The target was RWD domain-containing protein 4 from Cimicomorpha, possibly a single domain of it.

Target sequence: MDEQEEEREVVMAIYDGDPAFHQLTPVTYQYKYGEDGDPKSFLIELSWTENYPNEAPSFNMDTFYNKHVSDSVKKKISGYLKQEAENLKGFAMTYSLFEGVKEKLDDFLADAEATETVAVTDVAEEKDEERWFRLISEEANL

Starting minibinder sequence: QQEEEEERRGRNREYRQRRRRRREKLERIYRFLAKRMARFAQSPDPERRERILRYLARMFEKFMELMEEAARRQ

Modelled complex:
Amino acid sequence: MDEQEEEREVVMAIYDGDPAFHQLTPVTYQYKYGEDGDPKSFLIELSWTENYPNEAPSFNMDTFYNKHVSDSVKKKISGYLKQEAENLKGFAMTYSLFEGVKEKLDDFLADAEATETVAVTDVAEEKDEERWFRLISEEANL
Amino acid sequence: QQEEEEERRGRNREYRQRRRRRREKLERIYRFLAKRMARFAQSPDPERRERILRYLARMFEKFMELMEEAARRQ
Repeated sequence: MDEQEEEREVVMAIYDGDPAFHQLTPVTYQYKYGEDGDPKSFLIELSWTENYPNEAPSFNMDTFYNKHVSDSVKKKISGYLKQEAENLKGFAMTYSLFEGVKEKLDDFLADAEATETVAVTDVAEEKDEERWFRLISEEANL
Repeated sequence: QQEEEEERRGRNREYRQRRRRRREKLERIYRFLAKRMARFAQSPDPERRERILRYLARMFEKFMELMEEAARRQ
């Protein structure tokens, strides 16, 4: 039994009954973060290549479900996935990748709100971290 | 009366089938983890071992959650 077949069986077993998880083909998987209709919801599509897991899977964030997701957020999530896949080369990583995004979901969504605000503004702006820090300092009267 | 008993037999059969599927699911996850743990011991690169250990820990935690859920149902 090859490495991909073993992972397929386990991934399907782990996510059995999880409505956020969907298998499109034997090598293509999707996970949805957030609820349908939520403007912060997004979907990650992951496809195994012929040499997976000895090479990283491909990631697709440009599905129709994600048309409301900013390019900044897509780039941040894709960068995270690409880096983690490199660290996990040689091992079945699909579960770890989907769960890793779930663990960092608040960080990604914070960037989404800040990006939406920046998109309304025409000029290059300060980083969101600096704005957030300033707001906290004002509330604390510091 | 025969119709009611036939429905009850159908529900009991479905219950046993679901319990069997849950047990089989847990066995697959366990075998998968055991196999990867054995390969983890063979890895020479300490940085990769740390990342692989973190990956295996996530799956083990999920396995424990599924075992606890199965125990609560019976």

All structures, and all gains or losses in binding, were computed rather than measured.

## Candidate 1

R28D, R48K and R58Y together were predicted to impair binding. In the parent sequence, binder Arg28 (first helix) lay against target Glu9. On the second helix, Arg48 hydrogen-bonded to the target's Lys89 backbone and Arg58 formed a salt bridge with Glu103. The candidate could not be placed reliably. Aspartate might have repelled Glu9, and tyrosine could not form a salt bridge, but the individual effects were unresolved.

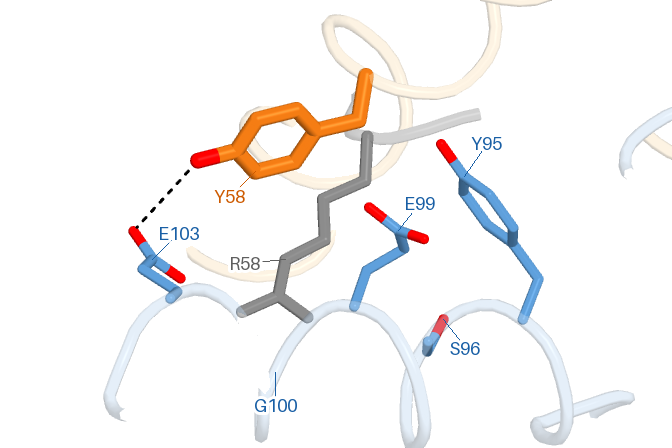
R58Y near target Tyr95, Glu99 and Glu103, with the old side chain gray, the new one orange and target residues blue. Only one of the repeated predictions is pictured each time, with dashes for its possible hydrogen bonds; the text counts only contacts that most of the models share.

## Candidate 2

Predicted affinity fell with K25G, F32Y and K35L, all on the first helix. Binder Lys25 had touched target Ala13, Phe32 had rested on Glu6, Glu7, Val10 and Ala92, and Lys35 had paired with Glu6. The new binding mode was uncertain. Glycine's tendency to weaken helices, tyrosine's added hydroxyl or the lost charge pair could each have contributed.

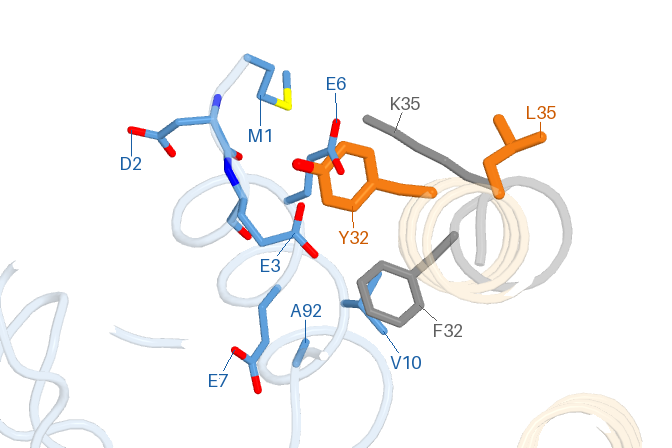
F32Y and K35L, overlaid on the parent's pose, near target Glu3, Glu6, Val10 and Ala92.

## Candidate 3

M37E decreased predicted affinity. Binder Met37, on the first helix, had no persistent target contact, and the candidate had no dependable pose, so contacts did not explain the loss.

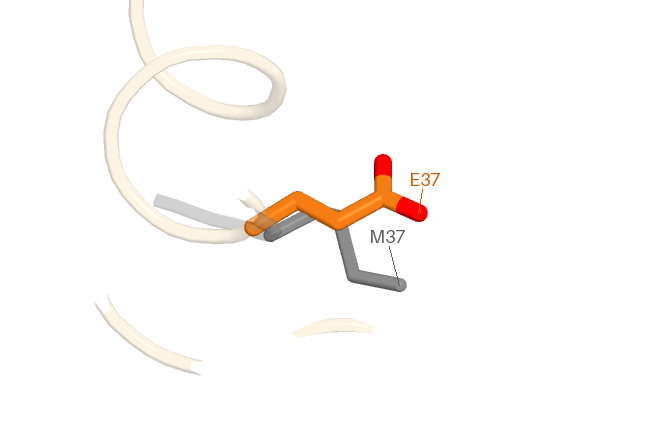
M37E overlaid on the parent's pose, with no target residue close enough to draw.

## Candidate 4

K25H was predicted to impair binding. Binder Lys25 had lain against target Ala13, whereas the histidine variant had no well-defined placement. A rigid ring may have fitted this spot poorly.

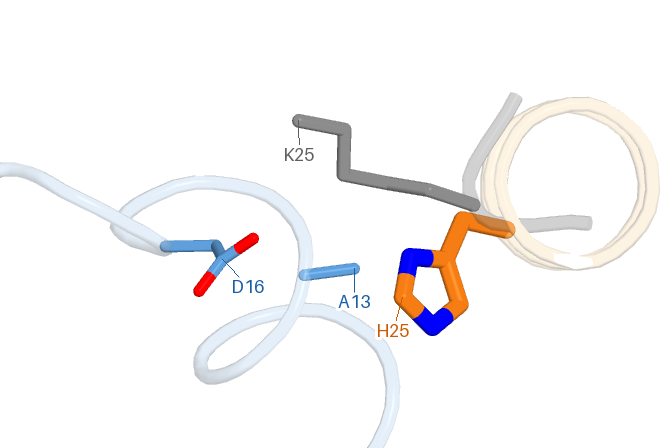
K25H beside target Ala13 and Asp16.

## Candidate 5

With I29V, M59L and K62V, predicted affinity decreased. Binder Ile29 on the first helix had contacted target Ile14. On the second, Met59 had contacted Tyr95, and Lys62 had reached both. The modelled complex was unreliable. All three replacements shortened a side chain, possibly leaving this hydrophobic patch poorly covered.

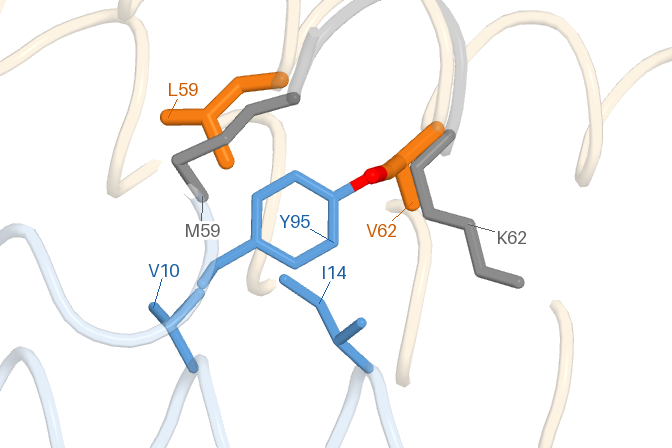
K62V and M59L near target Val10, Ile14 and Tyr95.

## Candidate 6

I52V left predicted affinity essentially unchanged and was not retained. On the binder's second helix, valine met the target's loop residue Phe91 as isoleucine had, suggesting that the missing carbon contributed little.

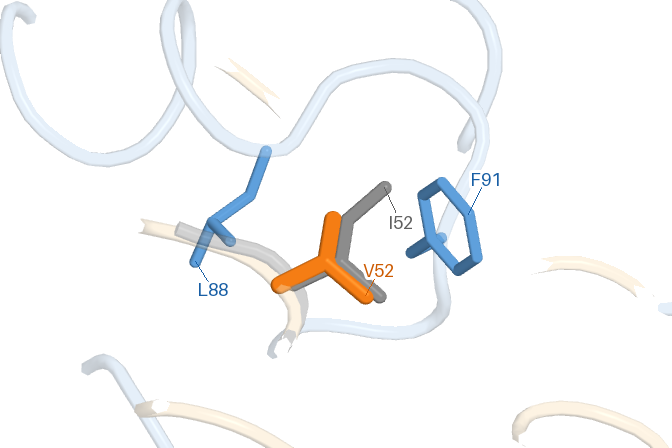
I52V near target Leu88 and Phe91.

## Candidate 7

I52M was predicted to improve binding and entered the parent sequence. The target partner remained Phe91. Isoleucine and valine both branch close to the backbone, so methionine's longer, flexible chain may have settled better against the aromatic ring.

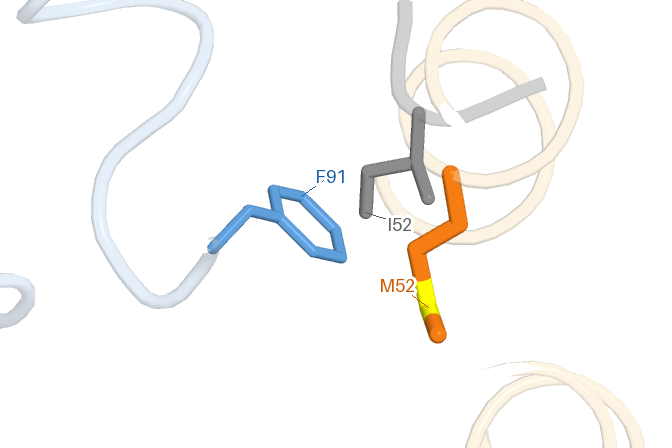
I52M beside target Phe91.

## Candidate 8

F32Y alone caused a large fall in predicted affinity. Binder Phe32 had been nestled among target Glu6, Glu7, Val10 and Ala92, and the tyrosine variant could not be positioned with confidence. The site probably lacked room or a hydrogen-bond partner for the hydroxyl. This replacement might also have accounted for the loss in candidate 2.

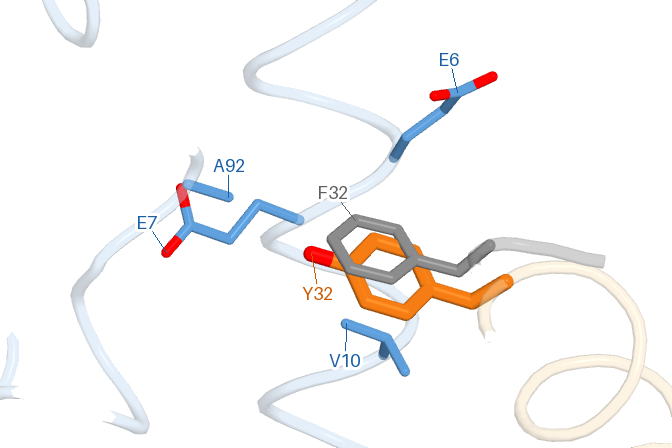
F32Y among target Glu6, Glu7, Val10 and Ala92.

## Candidate 9

Predicted affinity rose with E61R, which was carried forward. Neither side chain at this second-helix position contacted the target consistently, although binder Ile29 gained contact with target Val10. The charge reversal may have increased long-range attraction to the acidic target, but no direct contact explained the gain.

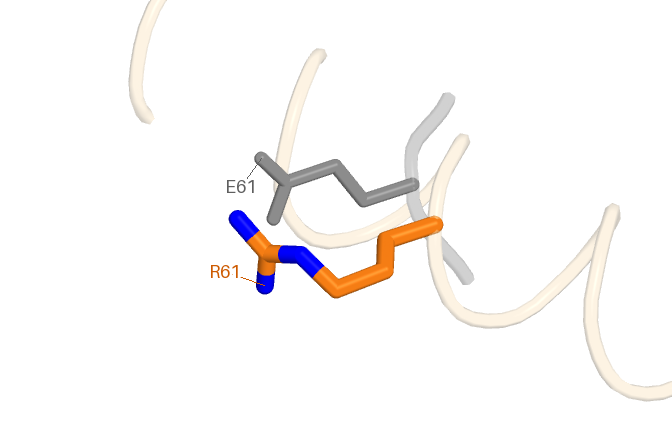
E61R, with no target residue close enough to draw.

## Candidate 10

F60Q was predicted to impair binding severely. Binder Phe60, on the second helix, had no lasting target contact, and the candidate's pose was uncertain. Interface contacts offered no explanation, but a polar glutamine may have disrupted hydrophobic packing between the binder's helices.

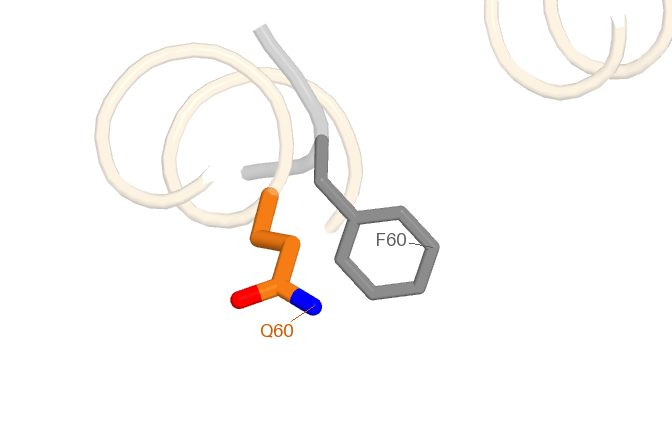
F60Q, with no target residue within drawing range.

## Candidate 11

Combining F32M, R51H and M59L made predicted affinity fall sharply. Binder Met32 still reached target Val10 and Ala92 but touched Glu7 instead of Glu6. On the second helix, Arg51 had rested on target Asn87, whereas His51 contacted and hydrogen-bonded to both Glu84 and Asn87. Leu59 only grazed Ile14 and Tyr95, loosening the contact that Met59 had made with Tyr95.

Elsewhere, binder Arg36, Arg39 and Arg48 gained contacts with target Phe91, the Gly90 backbone and Asn87, respectively. However, Arg36 lost its salt bridges to Glu3 and Glu6, and Ile29 lost Val10. The new contacts apparently did not offset the weaker packing and charge pairing, though no single replacement could be blamed.

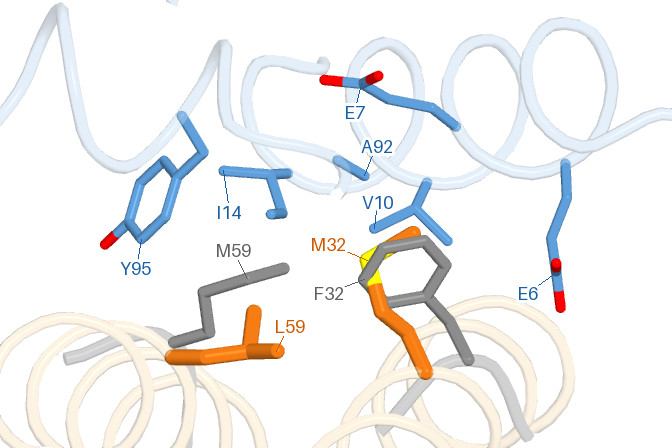
F32M and M59L near target Val10, Ile14, Ala92 and Tyr95.

## Candidate 12

K25N, M37E and Y55M jointly increased predicted affinity, and all three entered the parent sequence. Binder Asn25 kept the contact with target Ala13 and added a hydrogen bond to Asp16, a role suited to its small amide. On the second helix, Tyr55 had contacted target Leu88, Ala92 and Ser96 and hydrogen-bonded to the Ala92 backbone. Met55 gave up that bond and lay against Leu88, Phe91 and Ser96, a largely nonpolar surface. Binder Arg21 and Arg28 also gained salt bridges to target Asp16 and Glu9, respectively.

Glu37 had no persistent target contact. M37E had been unfavorable alone in candidate 3, so either its effect depended on context or the other replacements outweighed it. None could be credited individually.

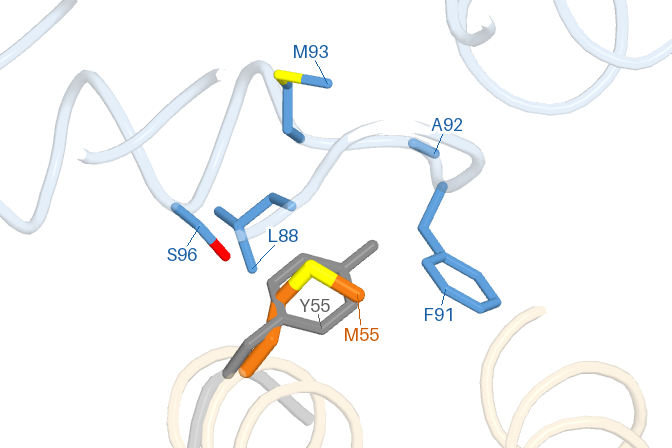
Y55M near target Leu88, Phe91, Ala92 and Ser96.

## Candidate 13

A large decrease in predicted affinity followed I29Y, F32I and K35R. Binder Ile29 had covered target Val10, Ala13 and Ile14, Phe32 had contacted Glu6, Val10 and Ala92, and Lys35 had formed a salt bridge with Glu6. No trustworthy pose emerged. Arginine preserved the charge, so crowding by Tyr29 or the missing ring at position 32 seemed likelier causes, although neither was isolated.

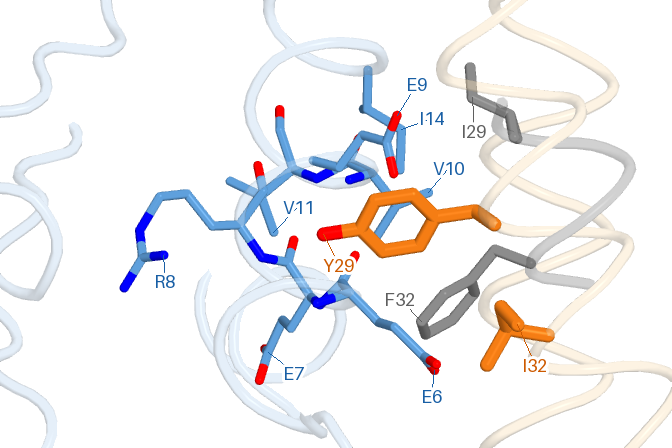
I29Y and F32I, overlaid on the parent's pose, near target Glu6, Val10 and Ile14.

## Candidate 14

K62R made little difference to predicted affinity and was not kept. Like lysine, the binder's new arginine lay against target Ile14 and Tyr95, and binder Met59 gained contact with Val10. Either long side chain apparently supplied enough nonpolar surface.

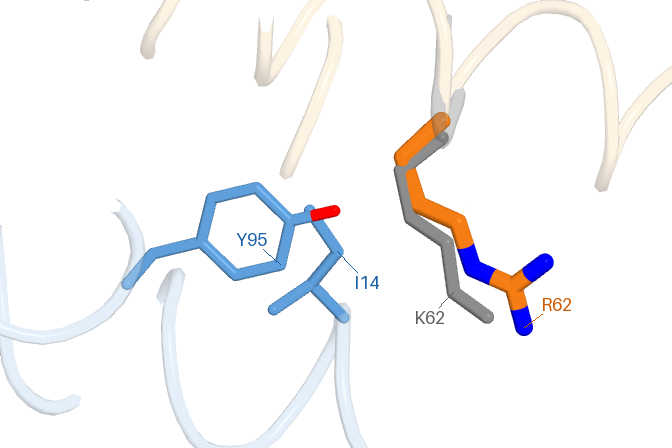
K62R beside target Ile14 and Tyr95.

## Candidate 15

Predicted affinity held roughly steady with M64N, and the parent sequence stayed the same. Neither residue at this second-helix position engaged the target consistently. Binder Met59 again picked up target Val10, without evident benefit.

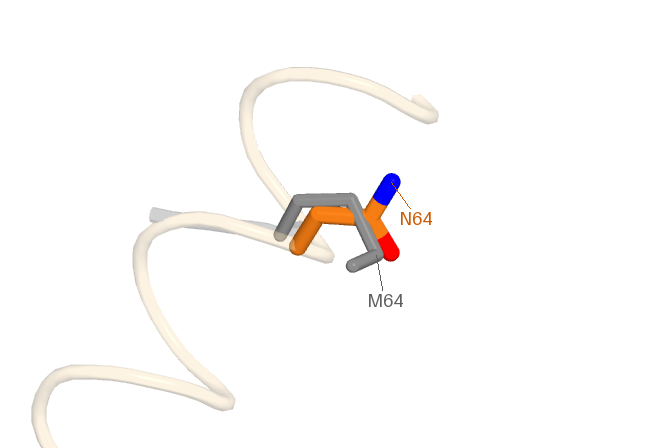
M64N, with no target residue near enough to show.

## Candidate 16

R39K, M55H and K62R were together predicted to impair binding. Lys39, on the binder's first helix, preserved the salt bridge to target Glu3, but Arg36 lost its own. His55 stayed against target Ser96 and hydrogen-bonded to it and to the Ala92 backbone, while giving up methionine's contacts with Leu88 and Phe91. Arg62 kept Tyr95 but lost Ile14. Because K62R alone had been neutral, suspicion fell on the other replacements, particularly the exchange of nonpolar packing for hydrogen bonds at position 55.

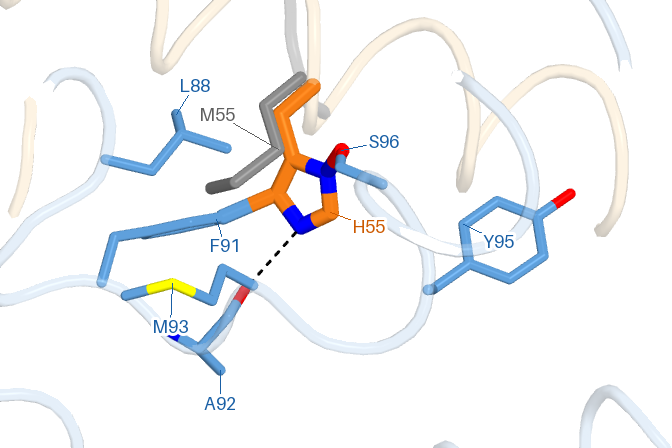
M55H near target Leu88, Phe91, Ala92 and Ser96.

## Final design and the target's preferences

Candidate 12 was the best design, carrying K25N, M37E, I52M, Y55M and E61R. Its predicted binding was far better than that of the starting sequence, and its interface was modelled with confidence.

Final sequence: QQEEEEERRGRNREYRQRRRRRRENLERIYRFLAKREARFAQSPDPERRERMLRMLARMFRKFMELMEEAARRQ

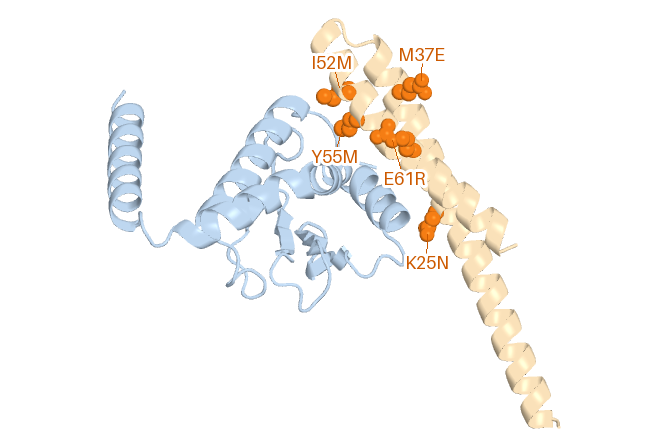
The final complex, with the target pale blue, the binder pale orange and side chains that differ from the start shown as orange spheres.

The predictions favored close nonpolar packing on two target patches. Binder Ile29, Phe32, Met59 and a long lysine or arginine at 62 covered the patch formed by target Val10, Ile14, Ala92 and Tyr95. Binder Phe40, Met52 and Met55 gathered around target Phe91, with Met55 extending to Leu88. Methionine's advantage was isolated only at position 52.

Around these patches, the predictions favored positive side chains facing the target's acidic residues. Binder Arg21 paired with Asp16, Arg28 with Glu9, Lys35 with Glu6, Arg36 with Glu3 and Glu6, Arg39 with Glu3, and Arg58 with Glu103. Asn25 and Arg48 added hydrogen bonds to target Asp16 and the Lys89 backbone, and arginine was preferred to glutamate at binder position 61, outside the contact surface.

The clearest replacements to avoid were F32Y and F60Q, followed by K25H. Combinations that shortened the side chains over target Ile14 and Tyr95, removed interfacial positive charges or traded nonpolar packing for hydrogen bonds were also predicted to bind less well.